# Antibody Fv variants against single-stranded DNA-binding protein

Target, single-stranded DNA-binding protein: MNRIMLLGRLTKDPEIRYTPSGACVAQFTLAVDRPYTKDGSREADFIPCVTWGKTSETIGNYVHKGQRLLVEGRLQIRSYDAKDGSKRWVTEVIVNHAEFIERKEQTSQQPAPQSMESFGQQVPFDEEIPF

Starting Fv, numbered sequentially along each chain: VH: QVQLQQSGPRLVRPSQTLSLTCAISGDSDRPVYIMGSWIRQSPSRGLEWLGRTTYRSGWTNDYAVSVKSRITVNPDTSRNQFTLQLNSVTPEDTALYYCARFELGKTEDDFEFSLYWGQGTLVTVSS VL: QSALTQPASVSGSPGQSITISCTGTSSDVEDLILVNWYQQHPDKAPKVLLYEVSIRPSGVSSRFSGSKSGNTASLTISGLQAEDQADYHCSSFTSDSSEVFGGGTKLTVL

The predicted pose of the binder on its target:
């Protein structure tokens, strides 16, 4: 089983491209906070994410730098040859499902732990990609 | 480099099921996105997209409206292939059938894609 | 009748420029937002020349260019060469993401 769930903020606006298959492809990086340290400081992990289809169109239309996104997907490790001939390794999340948390300030009578999915709009994950 | 090899019958009788196989061989960098597709070509209809199978966290399919009730595209990862089944064929299904594989990769700065085609299989539907 | 209309044939002499049109009906394609162009030589599978109206994949000559005005997309081939003699197909995508093709254009190099 290879499954990852992340809640984080976009470090910049997502990069959107189309392909000859007609698919929309989105690339973005999530800043995901680590637990607080003993001295109260907080660090983040910067996690590259890629997705396509209607999920990427929705992200491109509605999600911007600094906004929160909940993603579910799989971890992928791949390599490529850089221009200098060296082999480089990239770790990235292939996003299957995303929910954007644009209305975090909904009045809450209950603490946040119970309501993550009740905040998120269900984005269609119909990834029917034509040629 | 990826190569696609098609196999299947060249003659099918009306009302039977047309079955074609697209076998994938060769080496590719692990793409972030893959899709297998079937396209056919005839003098009367030109190029016609039939359907696709796409991998994400599992396989999903999409089919052209004109054949949606009769078509199935099946991935077979254990054999590194995908198949077309078209039920209840008529002479109007006579065509040159292609499989295609789309792969999306990413270089350091940009997306790259590869689109591979099979050699084509001419299928005749007649009694 | 195809949702995308192409001329059945065009011709040109070596060194000239030619243009192939692809016209969509408004009801069948979404204003030609995405347009692909394919080159197909006899007995060969199609090859992508352009996608997203005007973007060339790696390895495609800059002699091939694309544009769109209204419901008509155009493929322009400059500096026509003998090996450009082929069939040329346009395609676009419906709102349900199905690919639809034009009828094709046979280019003859004189």

All structures and binding effects described here are computed and would need to be confirmed by experiment.

## Heavy-chain loops

Design 1 introduces heavy-chain Tyr33→Lys/Phe102→Tyr into the starting Fv, and predicted binding is much weaker. Originally, Tyr33 in CDR-H1 rests against target Ala23 and Trp52, while Phe102 in CDR-H3 covers target Thr19, Pro20 and Ser21. The variant cannot be placed reliably on the target. A charge or an extra hydroxyl may be costly to bury here, but the two effects cannot be separated.

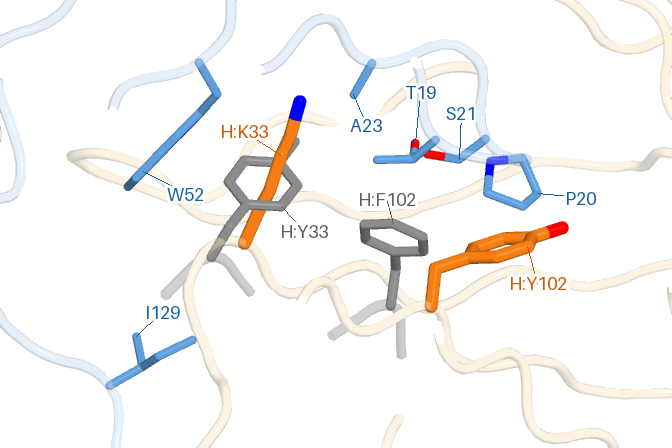
Heavy-chain Tyr33→Lys/Phe102→Tyr, with old side chains in gray, new ones in orange and target residues, including Pro20, Ala23 and Trp52, in blue. Only one of the repeated predictions is pictured each time, with dashes for its possible hydrogen bonds; the text goes by what most predictions agree on, which may be fewer bonds.

With heavy-chain Arg30→His, design 2 leaves the modelled interaction essentially unchanged, and the starting Fv remains the current lead. This CDR-H1 arginine only grazes target Gln76, Ile77 and Arg78, and histidine still brushes Gln76 and Arg78. The side chain appears to contribute little in this pose.

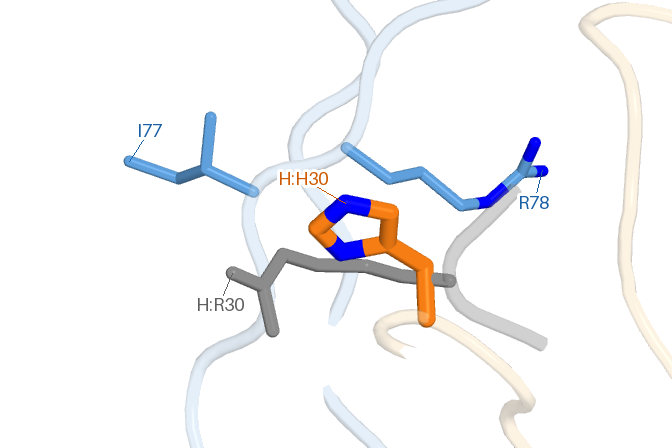
Heavy-chain Arg30→His beside target Ile77 and Arg78.

Design 3, heavy-chain Asn61→Lys/Phe102→Tyr, is predicted to weaken binding greatly. Asn61 in CDR-H2 has no persistent target contact, and the variant yields no dependable pose. Tyr102 is shared with design 1, which casts suspicion on its hydroxyl, although it is never tested alone.

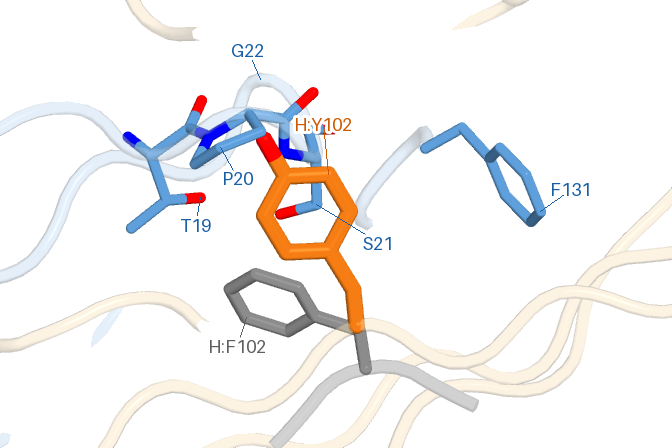
Heavy-chain Phe102→Tyr near target Thr19, Pro20 and Ser21, with the variant superimposed on the earlier pose.

Heavy-chain Asp109→Tyr/Asp110→Gly gives design 4 weaker predicted binding. In the lead's CDR-H3, Asp109 lightly contacts target Lys83 and Asp110 forms a salt bridge with target Arg17. The new pose is uncertain, but removing acidic groups that face basic residues, and loosening the loop with glycine, could both contribute.

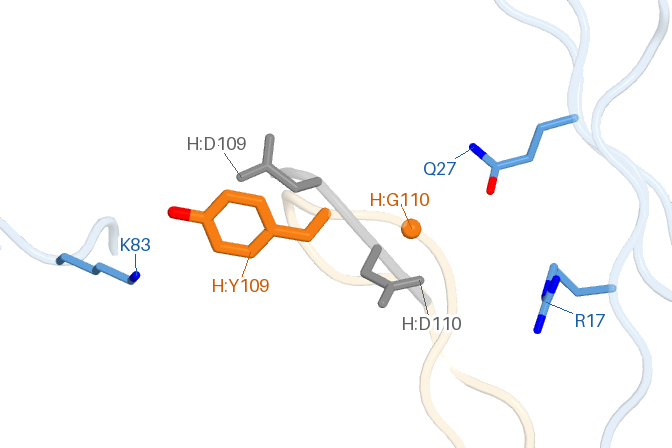
Heavy-chain Asp109→Tyr/Asp110→Gly with target Arg17, Gln27 and Lys83.

## Around the target's Pro20 loop

Design 5 carries light-chain Phe93→Trp, and predicted binding stays about the same. Both CDR-L3 rings lie against target Ser21 and Gly22. Tryptophan adds a hydrogen bond to the backbone of target Pro20, and heavy-chain Arg52 gains one to that of Ser21, but heavy-chain Phe102 loses its Pro20 contact. These changes may cancel, and the substitution is not kept.

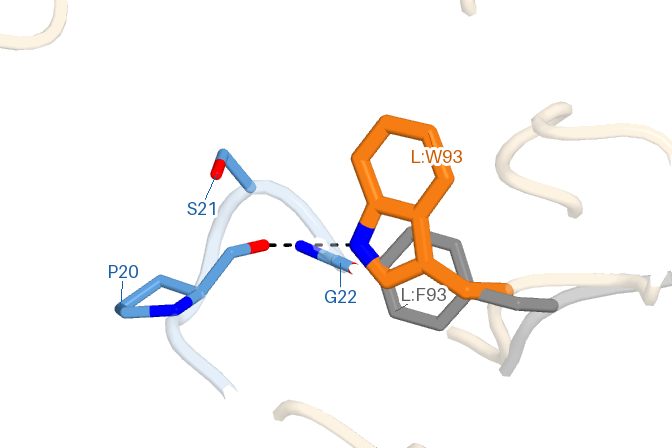
Light-chain Phe93→Trp at target Pro20, Ser21 and Gly22, with the old binder superimposed on the new pose.

In design 6, heavy-chain Phe113→Val, the modelled interaction gets weaker. This CDR-H3 position still touches target Pro20, but the Fv shifts and light-chain Val48 loses its contact with that proline. Valine probably covers the proline ring less well than a flat aromatic face does, and contacts gained elsewhere do not appear to compensate.

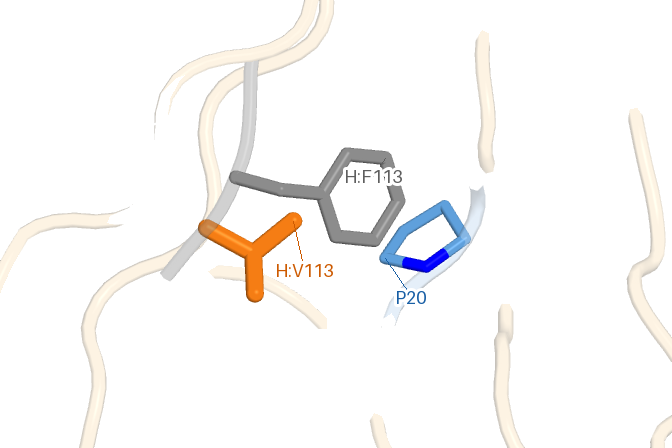
Heavy-chain Phe113→Val beside target Pro20.

Design 7 pairs heavy-chain Tyr33→Phe/light-chain Leu34→Phe and is predicted to weaken binding. One substitution removes a hydroxyl near target Ala23 and Trp52. The other enlarges a CDR-L1 residue that fits against target Tyr18 and Gly22. With no trustworthy model of the complex, the loss cannot be assigned to either.

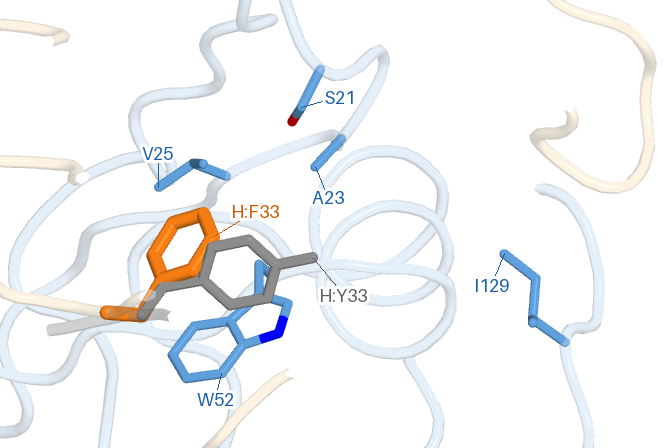
Heavy-chain Tyr33→Phe near target Ser21, Ala23 and Trp52.

For design 8, heavy-chain Arg52→Leu/light-chain Glu99→Met, predicted binding is far weaker. Neither original residue, in CDR-H2 and CDR-L3 respectively, contacts the target consistently, and the variant has no well-defined pose, so contacts do not explain the result. These charged residues might instead help organize the binder's own loops.

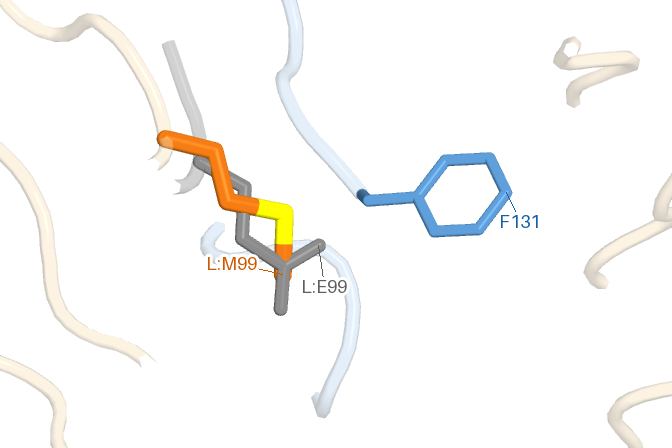
Light-chain Glu99→Met and target Phe131, with the variant superimposed on the earlier pose.

Light-chain Asn36→Leu/Glu52→Trp makes the modelled interaction much weaker in design 9, leaving the starting Fv as the current lead. Asn36 in CDR-L1 hydrogen-bonds to the backbone of target Pro20, and Glu52 in CDR-L2 lies against target Tyr18. Leucine cannot supply that bond and tryptophan may crowd Tyr18, although the variant's placement is too uncertain to show either effect.

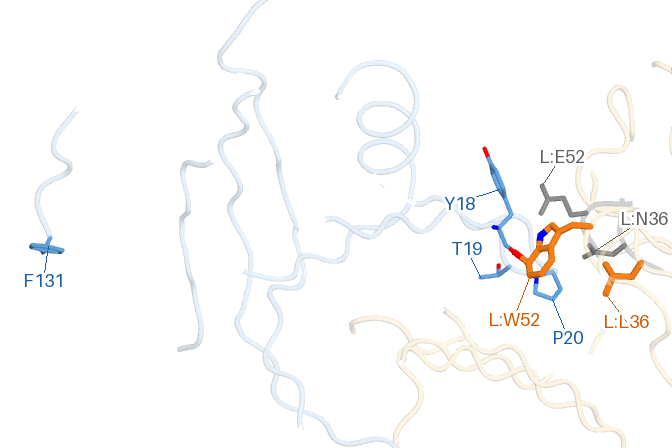
Light-chain Asn36→Leu/Glu52→Trp near target Tyr18, Thr19 and Pro20.

## The target's strands and adjoining loop

Design 10 combines heavy-chain Val32→Ile/light-chain Asn36→Trp, and predicted binding is stronger, making it the current lead. The pose shifts, and heavy-chain residue 32 in CDR-H1 exchanges contact with target Ile94 for Val50, Trp52 and Arg78. Light-chain Trp36 lies against target Thr19 and Pro20 in place of the asparagine's hydrogen bond. Isoleucine's extra carbon may suit the nonpolar strand surface, but this comparison cannot divide the credit.

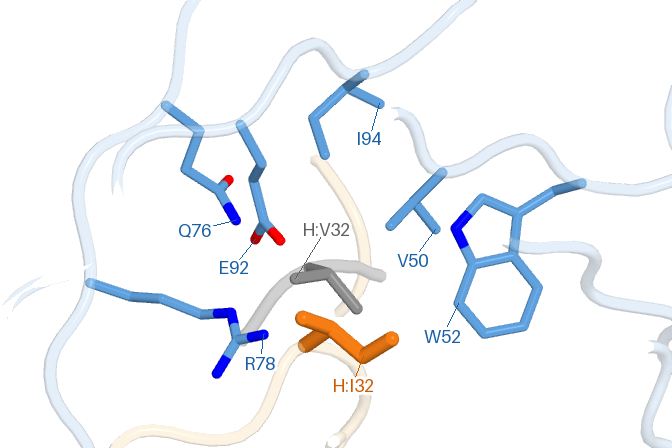
Heavy-chain Val32→Ile among target residues including Val50, Trp52, Arg78 and Ile94.

On this background, heavy-chain Tyr33→Asn in design 11 is predicted to weaken binding. Tyrosine spans target Thr19 and Trp52, whereas asparagine reaches only Trp52, and heavy-chain Ile32 loses its contact with target Arg78. Heavy-chain Met35 and Leu104 pick up contacts with Thr19 and Trp52, respectively, but apparently cannot replace the broad ring.

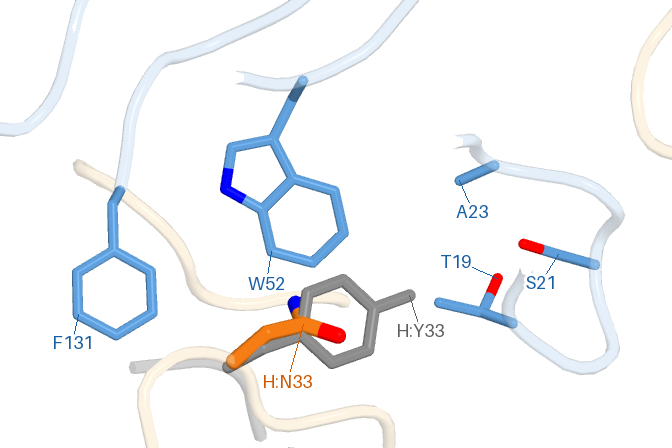
Heavy-chain Tyr33→Asn near target Thr19, Ser21, Ala23 and Trp52.

With heavy-chain Gly105→Tyr/light-chain Ser97→Gly, the modelled interaction gets stronger, and design 12 becomes the current lead. Direct contacts offer little explanation: residue 105 in CDR-H3 has no stable target partner before or after, and residue 97 in CDR-L3 only skims target Ser21 in both. The effect may be indirect, through loop shape. As the Fv moves, heavy-chain Asp110 gains a backbone hydrogen bond with target Gln27, and light-chain Tyr51 meets target Arg17.

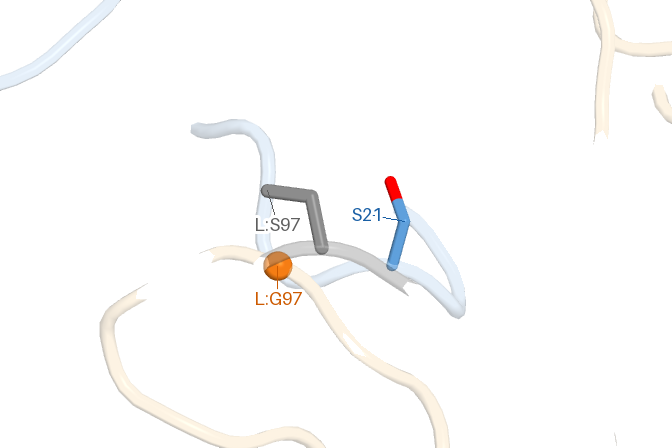
Light-chain Ser97→Gly beside target Ser21.

Design 13, heavy-chain Lys106→Tyr/light-chain Glu99→Asp, has weaker predicted binding and is set aside. Tyrosine in CDR-H3 preserves a hydrogen bond to target Gln27 and adds one to Glu15, but gives up the lysine's salt bridge with target Glu92. The shorter Asp99 keeps contact with target Ser21 and loses Pro20. Either loss might outweigh the relief of removing a positive charge near target Arg78.

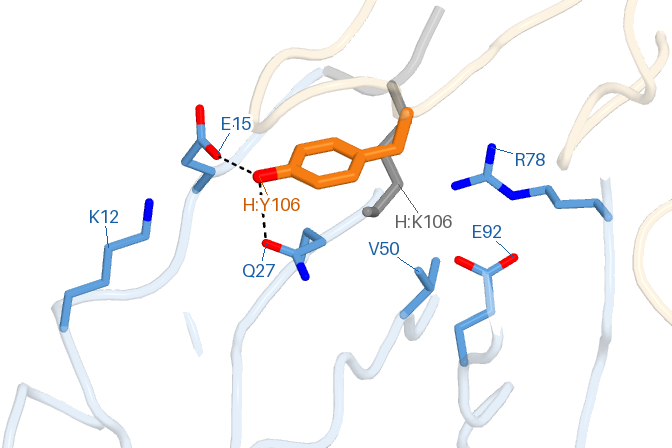
Heavy-chain Lys106→Tyr with target residues including Glu15, Gln27, Arg78 and Glu92.

## CDR-L1, CDR-H2 and the light-chain framework

Design 14 makes the reversion light-chain Trp36→Asn, which is predicted to strengthen binding and is carried forward. Asparagine restores the hydrogen bond to the backbone of target Pro20. The pose also shifts: heavy-chain Asp29 gains a salt bridge and a backbone hydrogen bond with target Arg78, and heavy-chain Arg30 gains a backbone hydrogen bond with target Gln76. The small amide thus seems to fit better than the indole. This points to heavy-chain Ile32 as the useful part of design 10, although the backgrounds differ.

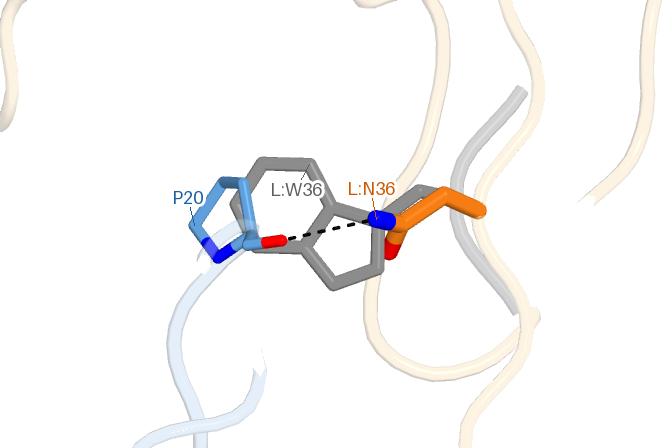
Light-chain Trp36→Asn at target Pro20, with the old binder superimposed on the new pose.

In design 15, heavy-chain Arg56→Gln/light-chain Tyr51→Trp, the modelled interaction gets much weaker. Arg56 in CDR-H2 hydrogen-bonds to the backbone of target Trp52 and Val95 and lies against Trp52 and Asp126, whereas glutamine retains only the Trp52 packing. At framework position 51, tryptophan keeps target Pro20 and bonds to the Tyr18 backbone, but loses Thr19. The CDR-H1 bonds gained in design 14 also disappear. Losing arginine's reach and multiple donors is a plausible cause, though the larger ring may contribute.

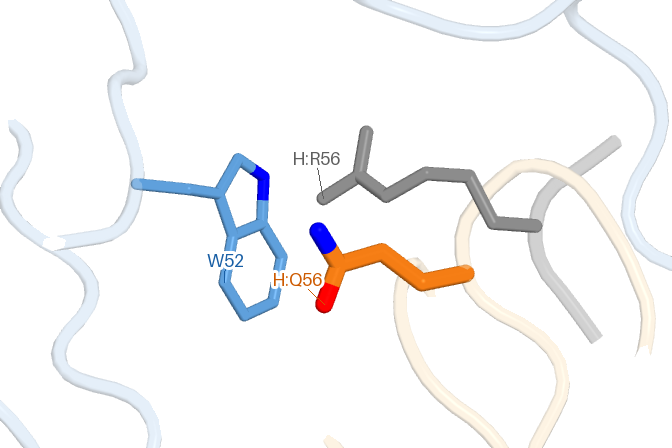
Heavy-chain Arg56→Gln at target Trp52, with the old binder superimposed on the new pose.

Light-chain Leu34→Phe alone, in design 16, is predicted to weaken binding sharply. In the current lead, leucine fits against target Tyr18 and Gly22, while the variant settles into no reliable pose. A larger, rigid ring probably does not fit this space, which is also consistent with design 7.

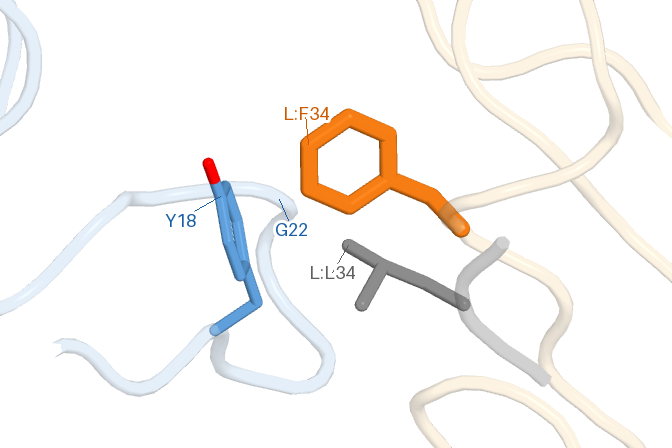
Light-chain Leu34→Phe beside target Tyr18 and Gly22.

## The interface as a whole

Design 14 is the best overall, with much stronger predicted binding than the starting Fv. It retains heavy-chain Val32→Ile/Gly105→Tyr and light-chain Ser97→Gly.

Its sequence is: VH: QVQLQQSGPRLVRPSQTLSLTCAISGDSDRPIYIMGSWIRQSPSRGLEWLGRTTYRSGWTNDYAVSVKSRITVNPDTSRNQFTLQLNSVTPEDTALYYCARFELYKTEDDFEFSLYWGQGTLVTVSS VL: QSALTQPASVSGSPGQSITISCTGTSSDVEDLILVNWYQQHPDKAPKVLLYEVSIRPSGVSSRFSGSKSGNTASLTISGLQAEDQADYHCSSFTSDGSEVFGGGTKLTVL

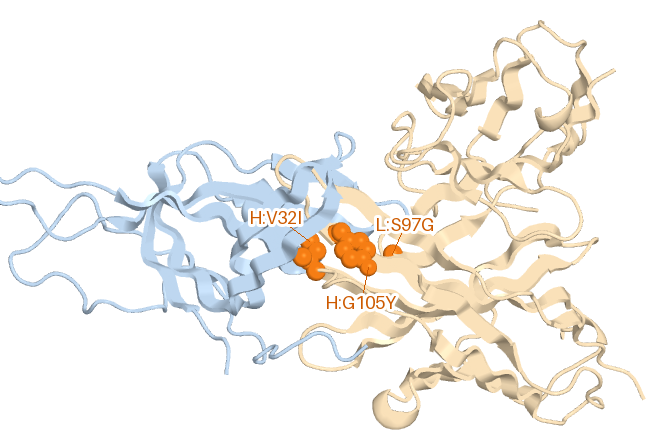
The whole final complex, with the target in pale blue, the binder in pale orange and side chains that differ from the start as orange spheres.

In this confidently modelled complex, both chains surround the target's Tyr18–Gly22 segment. Here the predictions favor phenylalanine at heavy-chain 113 and, less certainly, 102. On the light chain they favor leucine at 34 and a small hydrogen-bond donor, asparagine, at 36, while position 93 accepts either phenylalanine or tryptophan.

Along the target's strands, the favored heavy chain places aliphatic Ile32 against target Val50 and Ile94, and aromatic Tyr33 against target Ala23 and Trp52. Heavy-chain Tyr105 reaches target Arg78 in this model, although its benefit is not separated from that of light-chain Gly97. Paired substitutions also support keeping three charged heavy-chain residues: Arg56 for the target backbone at Trp52 and Val95, Lys106 for target Glu92, and Asp110 for target Arg17. The modelled contacts with the target's C-terminal tail remain largely untested.

The predictions most clearly disfavor shrinking the rings at heavy-chain 33 and 113 or placing bulky aromatics at light-chain 34 and 36. They also argue against making both heavy-chain Arg52 and light-chain Glu99 hydrophobic, even though neither makes a steady target contact in the best design.